Interviewer: A helical tryptophan, with a glutamate on a loop nearby, marks this site on an MmcQ/YjbR family DNA-binding protein from Rhodanobacteraceae. The target is: MVTLDRFRELAMQLPQAEEVDHFGTPSFRVRGKIFAQFSRRDDRAIFKFSLDELDVLRMSADDLFEPDPSWGKHGWTHVRIAAMEEVWVNQLLRDAWRRVTPKKLHLELESGT

The starting antibody Fv is: VH: QVQLVQSGAEVKKPGASVKVSCKASGYLFLAYKIHWVRQAPGQGLEWVGWIRPLYDITFYAQKFRGRVTMTRDTSISTAYMELSRLRSDDTAVYYCARGNYRRNRISEWFDPWGRGTLVTVSS VL: QAVLTQPPSVSGAPGQRVTISCTGSSSNIGAGNNVHWYQQLPGTAPKLLIYENNKRPSGVPDRFSGSKSGTSASLAITGLQAEDEADYYCQSYDSSTSSEVFGGGTQLTVL

A model of the two together, with the target as the first chain:
Amino acid sequence: MVTLDRFRELAMQLPQAEEVDHFGTPSFRVRGKIFAQFSRRDDRAIFKFSLDELDVLRMSADDLFEPDPSWGKHGWTHVRIAAMEEVWVNQLLRDAWRRVTPKKLHLELESGT
Amino acid sequence: QVQLVQSGAEVKKPGASVKVSCKASGYLFLAYKIHWVRQAPGQGLEWVGWIRPLYDITFYAQKFRGRVTMTRDTSISTAYMELSRLRSDDTAVYYCARGNYRRNRISEWFDPWGRGTLVTVSS
Amino acid sequence: QAVLTQPPSVSGAPGQRVTISCTGSSSNIGAGNNVHWYQQLPGTAPKLLIYENNKRPSGVPDRFSGSKSGTSASLAITGLQAEDEADYYCQSYDSSTSSEVFGGGTQLTVL
Repeated sequence: MVTLDRFRELAMQLPQAEEVDHFGTPSFRVRGKIFAQFSRRDDRAIFKFSLDELDVLRMSADDLFEPDPSWGKHGWTHVRIAAMEEVWVNQLLRDAWRRVTPKKLHLELESGT
Repeated sequence: QVQLVQSGAEVKKPGASVKVSCKASGYLFLAYKIHWVRQAPGQGLEWVGWIRPLYDITFYAQKFRGRVTMTRDTSISTAYMELSRLRSDDTAVYYCARGNYRRNRISEWFDPWGRGTLVTVSS
Repeated sequence: QAVLTQPPSVSGAPGQRVTISCTGSSSNIGAGNNVHWYQQLPGTAPKLLIYENNKRPSGVPDRFSGSKSGTSASLAITGLQAEDEADYYCQSYDSSTSSEVFGGGTQLTVL
């Protein structure tokens, strides 16, 4: 239910987010750190999860969360956003952004939501 | 045994609020949505909304937006639904149910259901 | 007025076959969204009967079956038994409202 265009819009609403090319696919960064990117498949985006969080997600929705063949052991996961509610995708983006930002910056997210 | 245990019946006056609880056991509470469905006496089933416990995110049917709040306490595997500004036509049995999902399919099915909580709104 | 339309009642004699229709629109069943069915015995919570159009959960007899075509779905009950007397609800997803939707329910009477 979330298109790549809508995903870009949501990612770019995060404080200080910027879109940067990553080997031919869009990536989304804050202060130089990547928090999300497009997959090569146009119905998916890539996020980093903790392995514990990924285990929970895959228990009920393993078809939505596909660990990357090379980087999946570090939590990098292809997420089928086209099959997900926008509020869920937005929460994943906000969490990913928080993982790469200092706590002082998190106040901007809470006030700018 | 996968089960959902709901709080007991409530009697409320118009304008009050009610908060119904739904305690999950026998499965990983964080992994599945909890849906809320109500049924007025002699009427059919009406979907209210859902919560995803892992992220504390919600979605409500349009009819209930502004009056319903769904929350959870992950430490006790419990979901809650609060309905405010009660009216007599909110009298119903309120069910919680676990949502189930499969790939490439959008419609979730509900299994199991709680036994229901009767909320009576009387003037 | 439920989003999905079901007949208010159906009846049959023991041993007979009955069907219960569930009619939707292009925004729900017609969008390719799955249909699920619930049985509600008097005074009890609904119980899952059929999921993903035609699948039976463990413990549901094979005399219950479901199908979906176009904008409609159907529940069939063969070998009708007295304990089948209950209310039956179909449920799907409406893409236009991003909401789970139910049929109005069908009261099955076993004669």

Designer: All structures and binding effects here come from computation rather than measurement. HC and LC mark the binder's heavy and light chains, each numbered sequentially; unprefixed residues are the target's.

Interviewer: Does binding rise after HC Arg52Met, in CDR-H2?

Designer: Yes, predicted binding rises, making this the current lead. Methionine gives up arginine's salt bridge to Glu85 but still lies against Trp88, suggesting that nonpolar contact matters more here than charge.

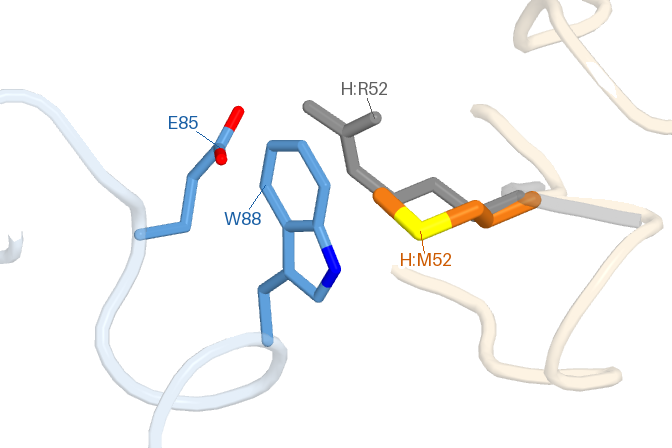
HC Arg52Met, with the old side chain gray, the new one orange, and target Glu85 and Trp88 blue. In every panel, a dashed line is a polar contact in that particular model; a bond that most other predictions lack is treated as absent in the text.

Interviewer: Does the HC Tyr55Phe variant hold the target more tightly?

Designer: Seemingly not; its modelled grip loosens greatly. This CDR-H2 tyrosine hydrogen-bonds to Glu53 while nestling among Leu57, Trp88, Gln91 and Leu92. Phenylalanine lacks the hydroxyl for that bond, and the variant has no reliable placement.

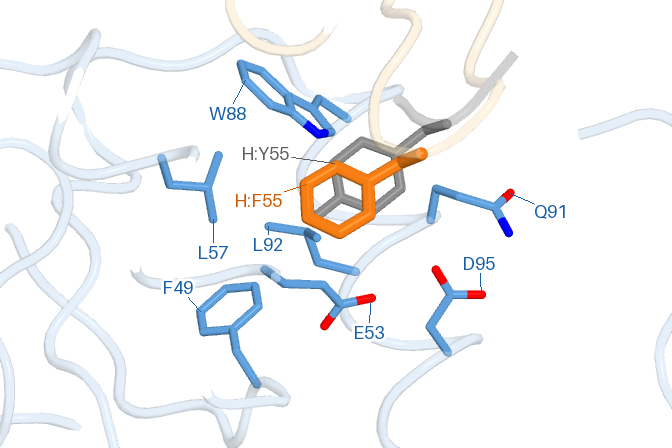
HC Tyr55Phe with target Glu53, Leu57 and Trp88.

Interviewer: Does HC Tyr55Val hurt or help?

Designer: It hurts predicted binding badly. With ring and hydroxyl gone, the antibody sits differently, and valine meets Ser60 instead of the tyrosine's partners.

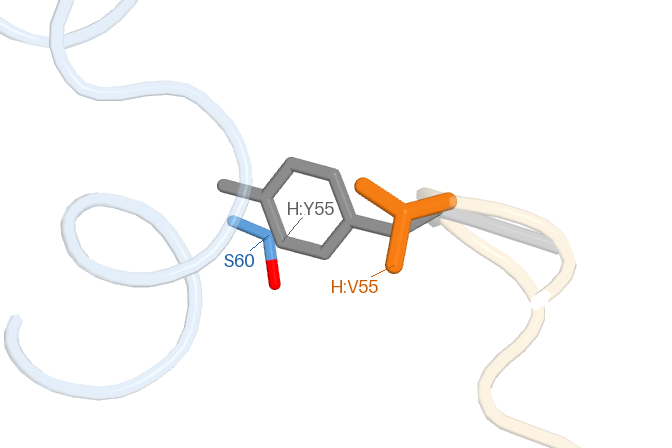
HC Tyr55Val with target Ser60, the old binder laid onto the new pose.

Interviewer: Will the target be bound less tightly after HC Tyr55Phe plus LC Tyr93His?

Designer: Yes, far less tightly, the prediction says. LC Tyr93, in CDR-L3, rests on Met1 in the current lead. No dependable pose emerges, and since phenylalanine alone is so costly, histidine's effect is unclear.

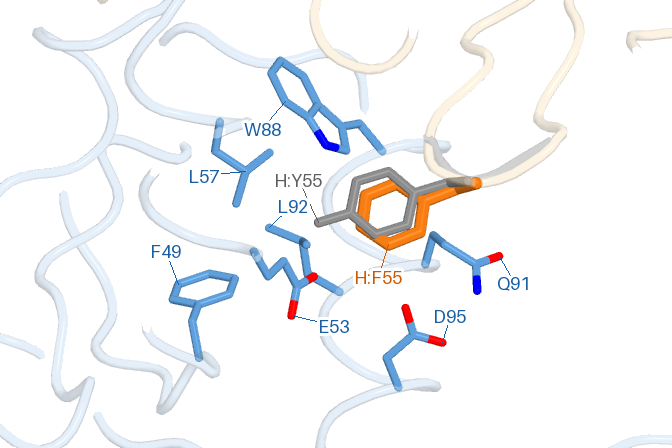
HC Tyr55Phe with target Glu53 and Trp88, the variant laid onto the earlier pose.

Interviewer: What happens with HC Leu28Lys and HC Tyr101Arg?

Designer: Predicted binding improves, and both join the current lead. In CDR-H1, lysine keeps leucine's contact with Met59 but loses Val56. In CDR-H3, arginine keeps Leu64, loses Ala61, and adds a hydrogen bond to the Ala83 backbone and a salt bridge to Glu85. HC Ile106 also gains Met84 and Glu85. A positive charge plausibly suits this acidic patch, though neither mutation is isolated.

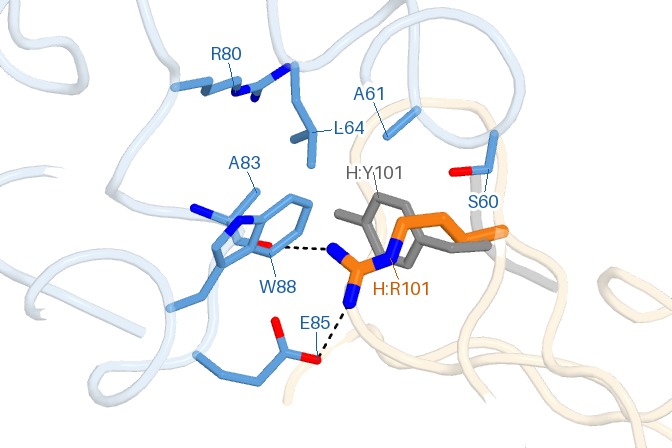
HC Tyr101Arg with target Leu64, Ala83 and Glu85.

Interviewer: On that background, does binding rise after HC Tyr55Phe?

Designer: No, computed binding falls steeply. The ring still touches Glu53, Leu57 and Leu92, but loses Trp88, Gln91 and the hydrogen bond. The hydroxyl may position the ring between the two helices.

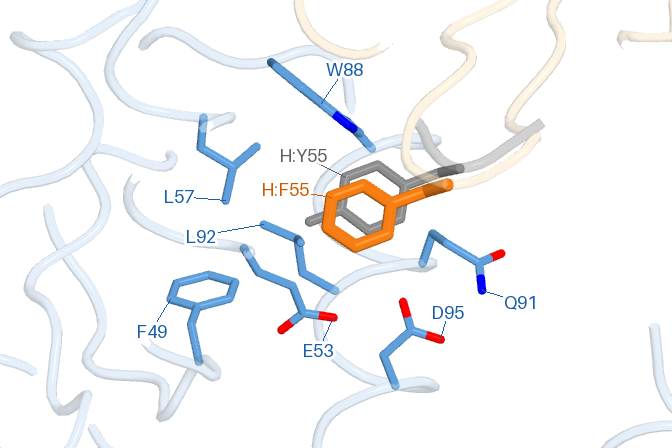
HC Tyr55Phe with target Glu53, Trp88 and Gln91.

Interviewer: Does the variant with HC Arg101Gly and HC Arg102Lys hold on more tightly?

Designer: Seemingly not; its predicted grip is far looser. Glycine forfeits arginine's bonds to Ala83 and Glu85 and only grazes Ser60 and Ala61. The lysine, like its predecessor, merely skims the surface. HC Arg103 gains a salt bridge to Asp63 and HC Arg105 reaches Ala61 and Leu64, apparently without compensating.

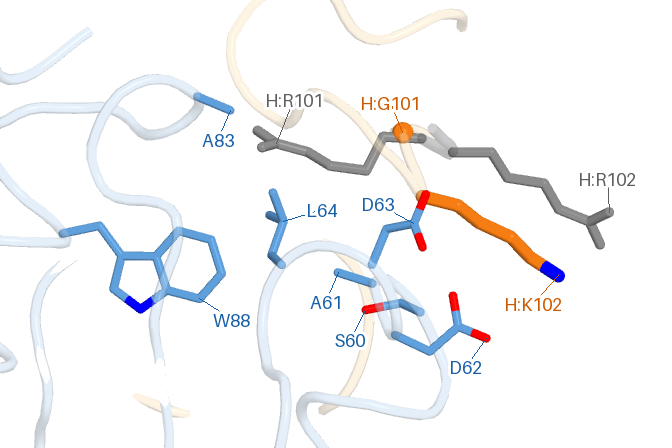
HC Arg101Gly and HC Arg102Lys with target Ser60, Asp63 and Leu64.

Interviewer: Say whether HC Tyr55Asn with HC Ile106Met hurts or helps.

Designer: It hurts severely in the prediction, leaving no trustworthy pose. Asparagine can hydrogen-bond but probably lacks tyrosine's reach and bulk. Whether methionine could keep isoleucine's contacts with Met84 and Glu85 is unresolved.

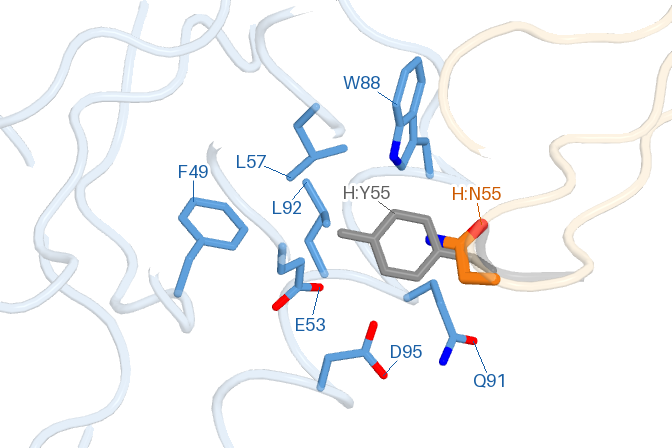
HC Tyr55Asn with target Glu53, Leu57 and Leu92.

Interviewer: Will the target be held less tightly after HC Met52Arg and HC Tyr55Asn?

Designer: Yes, much less tightly, as modelled. Arginine regains its Glu85 salt bridge, but asparagine only brushes Trp88. The antibody shifts, gaining salt bridges to Asp62 and Asp63 while HC Lys28 and HC Ala31 leave Met59, and the latter's backbone bond to Ser60 breaks. Extra charge pairs seem a poor substitute for the tyrosine.

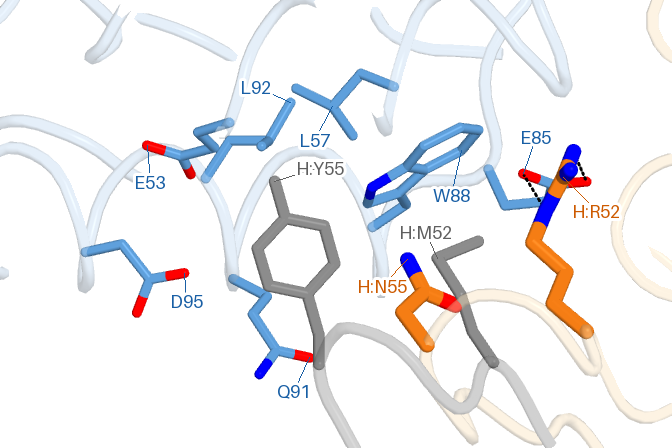
HC Tyr55Asn and HC Met52Arg with target Glu53, Glu85 and Trp88.

Interviewer: What if we go with HC Ile106Leu?

Designer: Predicted binding is roughly unchanged, so isoleucine stays. Leucine covers Met84 and Glu85 as before and adds Ala83. This CDR-H3 position appears to accept either similarly sized hydrophobic residue.

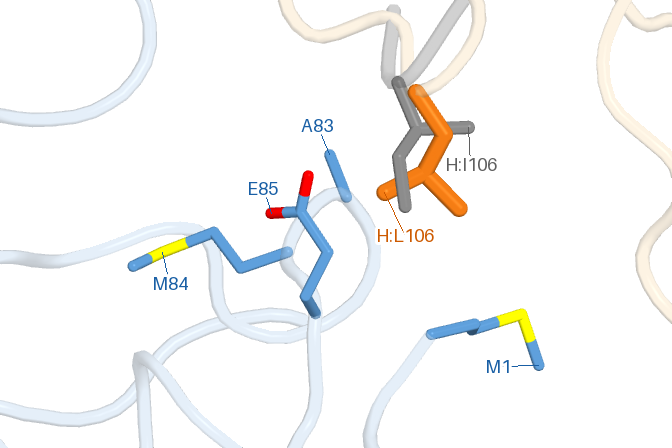
HC Ile106Leu with target Ala83, Met84 and Glu85.

Interviewer: Does binding rise after HC Ile57Val?

Designer: No, it is predicted to fall. This CDR-H2 isoleucine spans Val87, Trp88 and Gln91. Valine, one carbon smaller, loses Trp88, which likely explains the drop.

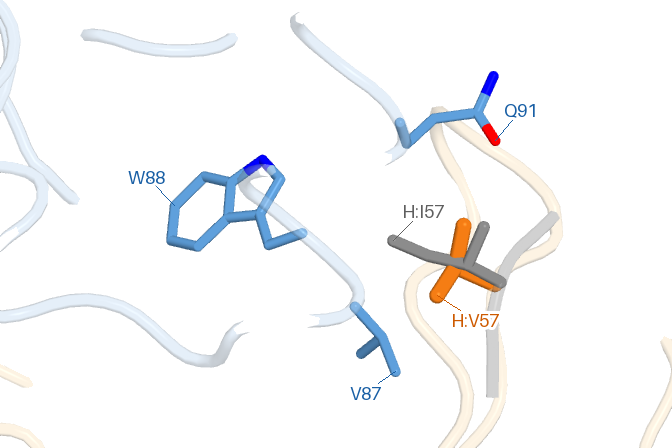
HC Ile57Val with target Val87, Trp88 and Gln91.

Interviewer: Do HC Ile57Lys and HC Arg101Leu tighten the hold?

Designer: Seemingly not; the computed hold weakens sharply, and the pose is uncertain. Lysine brings charge to a largely nonpolar patch, while leucine cannot make arginine's polar bonds. Either or both could be responsible.

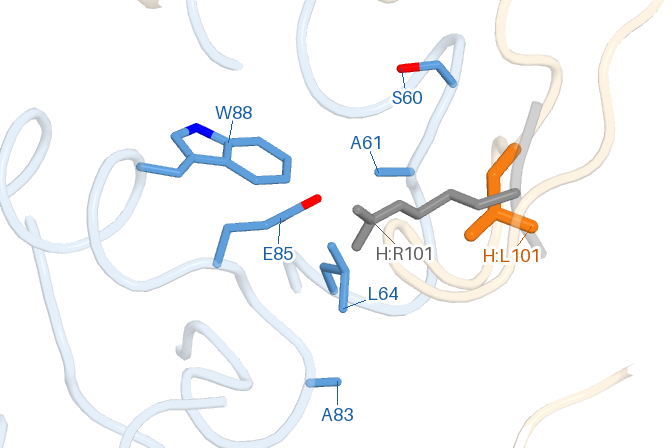
HC Arg101Leu with target Ala83 and Glu85, the variant laid onto the earlier pose.

Interviewer: Does HC Met52Gln with HC Ile57Leu hurt or help?

Designer: It hurts predicted binding. Leucine retains isoleucine's partners, but glutamine makes no lasting contact where methionine meets Trp88. That loss is a plausible cause, though leucine's different shape may contribute.

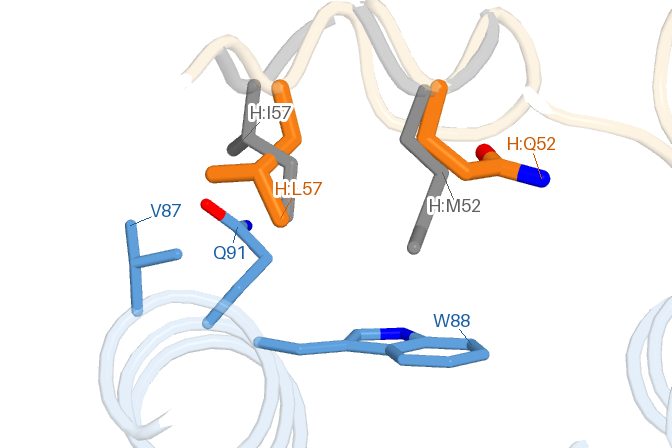
HC Ile57Leu and HC Met52Gln with target Val87, Trp88 and Gln91.

Interviewer: Will binding be looser after HC Ala31Phe and HC Asn104Ile?

Designer: Yes, far looser by prediction, with no convincing pose. The CDR-H1 alanine sits against Met59, its backbone bonded to Ser60, so phenylalanine may crowd it. In CDR-H3, isoleucine replaces a polar neighbour of Arg80. Their effects cannot be separated.

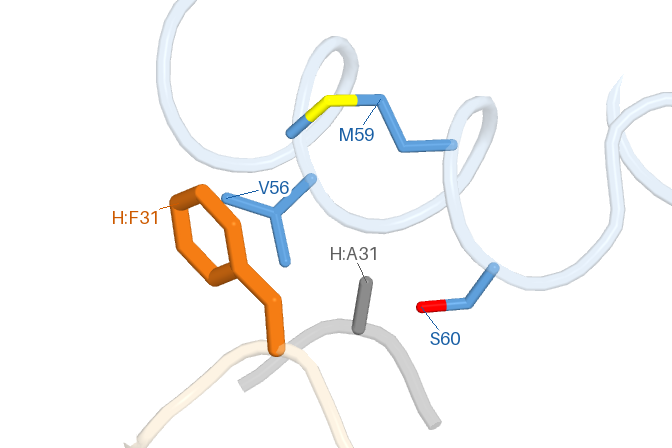
HC Ala31Phe with target Val56, Met59 and Ser60.

Interviewer: What happens with HC Met52Lys and HC Ile57Lys?

Designer: Modelled binding gets much weaker, and the antibody cannot be placed reliably. Both original side chains lean on Trp88, and burying charges there is probably costly.

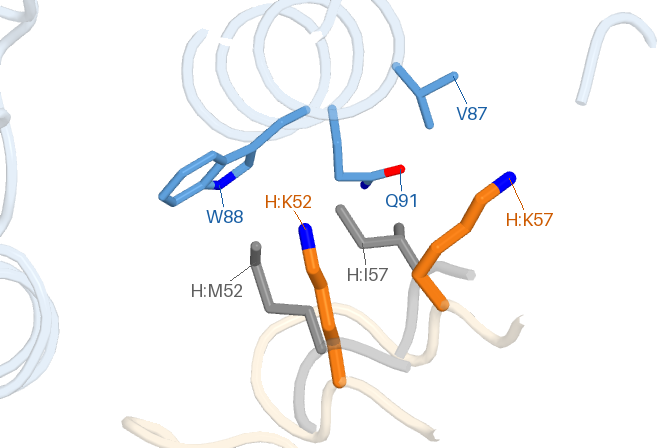
HC Ile57Lys and HC Met52Lys with target Val87, Trp88 and Gln91.

Interviewer: Does binding rise after HC Tyr55Asn and HC Asn104Arg?

Designer: No, predicted binding drops heavily, without a settled pose. Arginine might repel Arg80, but losing the tyrosine's hydrogen bond and ring could be enough.

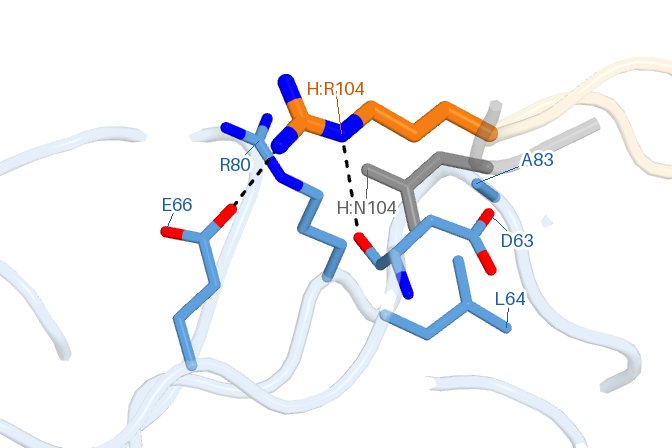
HC Asn104Arg with target Asp63 and Arg80.

Interviewer: Does the variant with HC Asn104Tyr and HC Arg105Gln hold on more tightly?

Designer: Seemingly yes; its predicted grip tightens, and it becomes the current lead. Tyrosine keeps the Arg80 contact and adds Asp63, through both packing and a backbone hydrogen bond. Neither residue at HC 105 steadily touches the target, so tyrosine is the likelier contributor, though no variant isolates it.

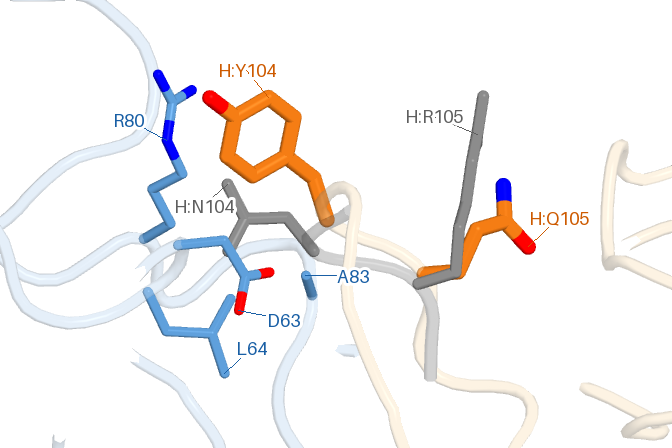
HC Asn104Tyr and HC Arg105Gln with target Asp63 and Arg80.

Interviewer: Which design ranks best overall?

Designer: That one, predicted to bind far better than the start, with a confidently modelled interface. Its HC carries Leu28Lys, Arg52Met, Tyr101Arg, Asn104Tyr and Arg105Gln: VH: QVQLVQSGAEVKKPGASVKVSCKASGYKFLAYKIHWVRQAPGQGLEWVGWIMPLYDITFYAQKFRGRVTMTRDTSISTAYMELSRLRSDDTAVYYCARGNRRRYQISEWFDPWGRGTLVTVSS VL: QAVLTQPPSVSGAPGQRVTISCTGSSSNIGAGNNVHWYQQLPGTAPKLLIYENNKRPSGVPDRFSGSKSGTSASLAITGLQAEDEADYYCQSYDSSTSSEVFGGGTQLTVL

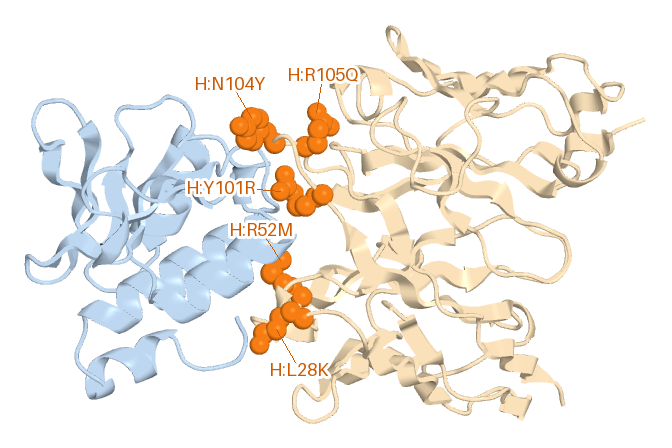
The whole final complex, target pale blue and binder pale orange, with side chains that differ from the start as orange spheres.

Interviewer: What does this target want from a binder?

Designer: The predictions favor tyrosine at HC 55, its hydroxyl on Glu53 and its ring between the helices, with nonpolar methionine at HC 52 and isoleucine at HC 57 against Trp88. On evidence from paired mutations, they also favor a small residue at HC 31, tyrosine at HC 104 beside Asp63 and Arg80, and arginine at HC 101, whose salt bridge moves from Glu85 to Asp63 in the final model. HC 106 accepts isoleucine or leucine. They argue against replacing HC Tyr55, even with phenylalanine, shortening HC Ile57, or putting polar or charged side chains at HC 52 and HC 57.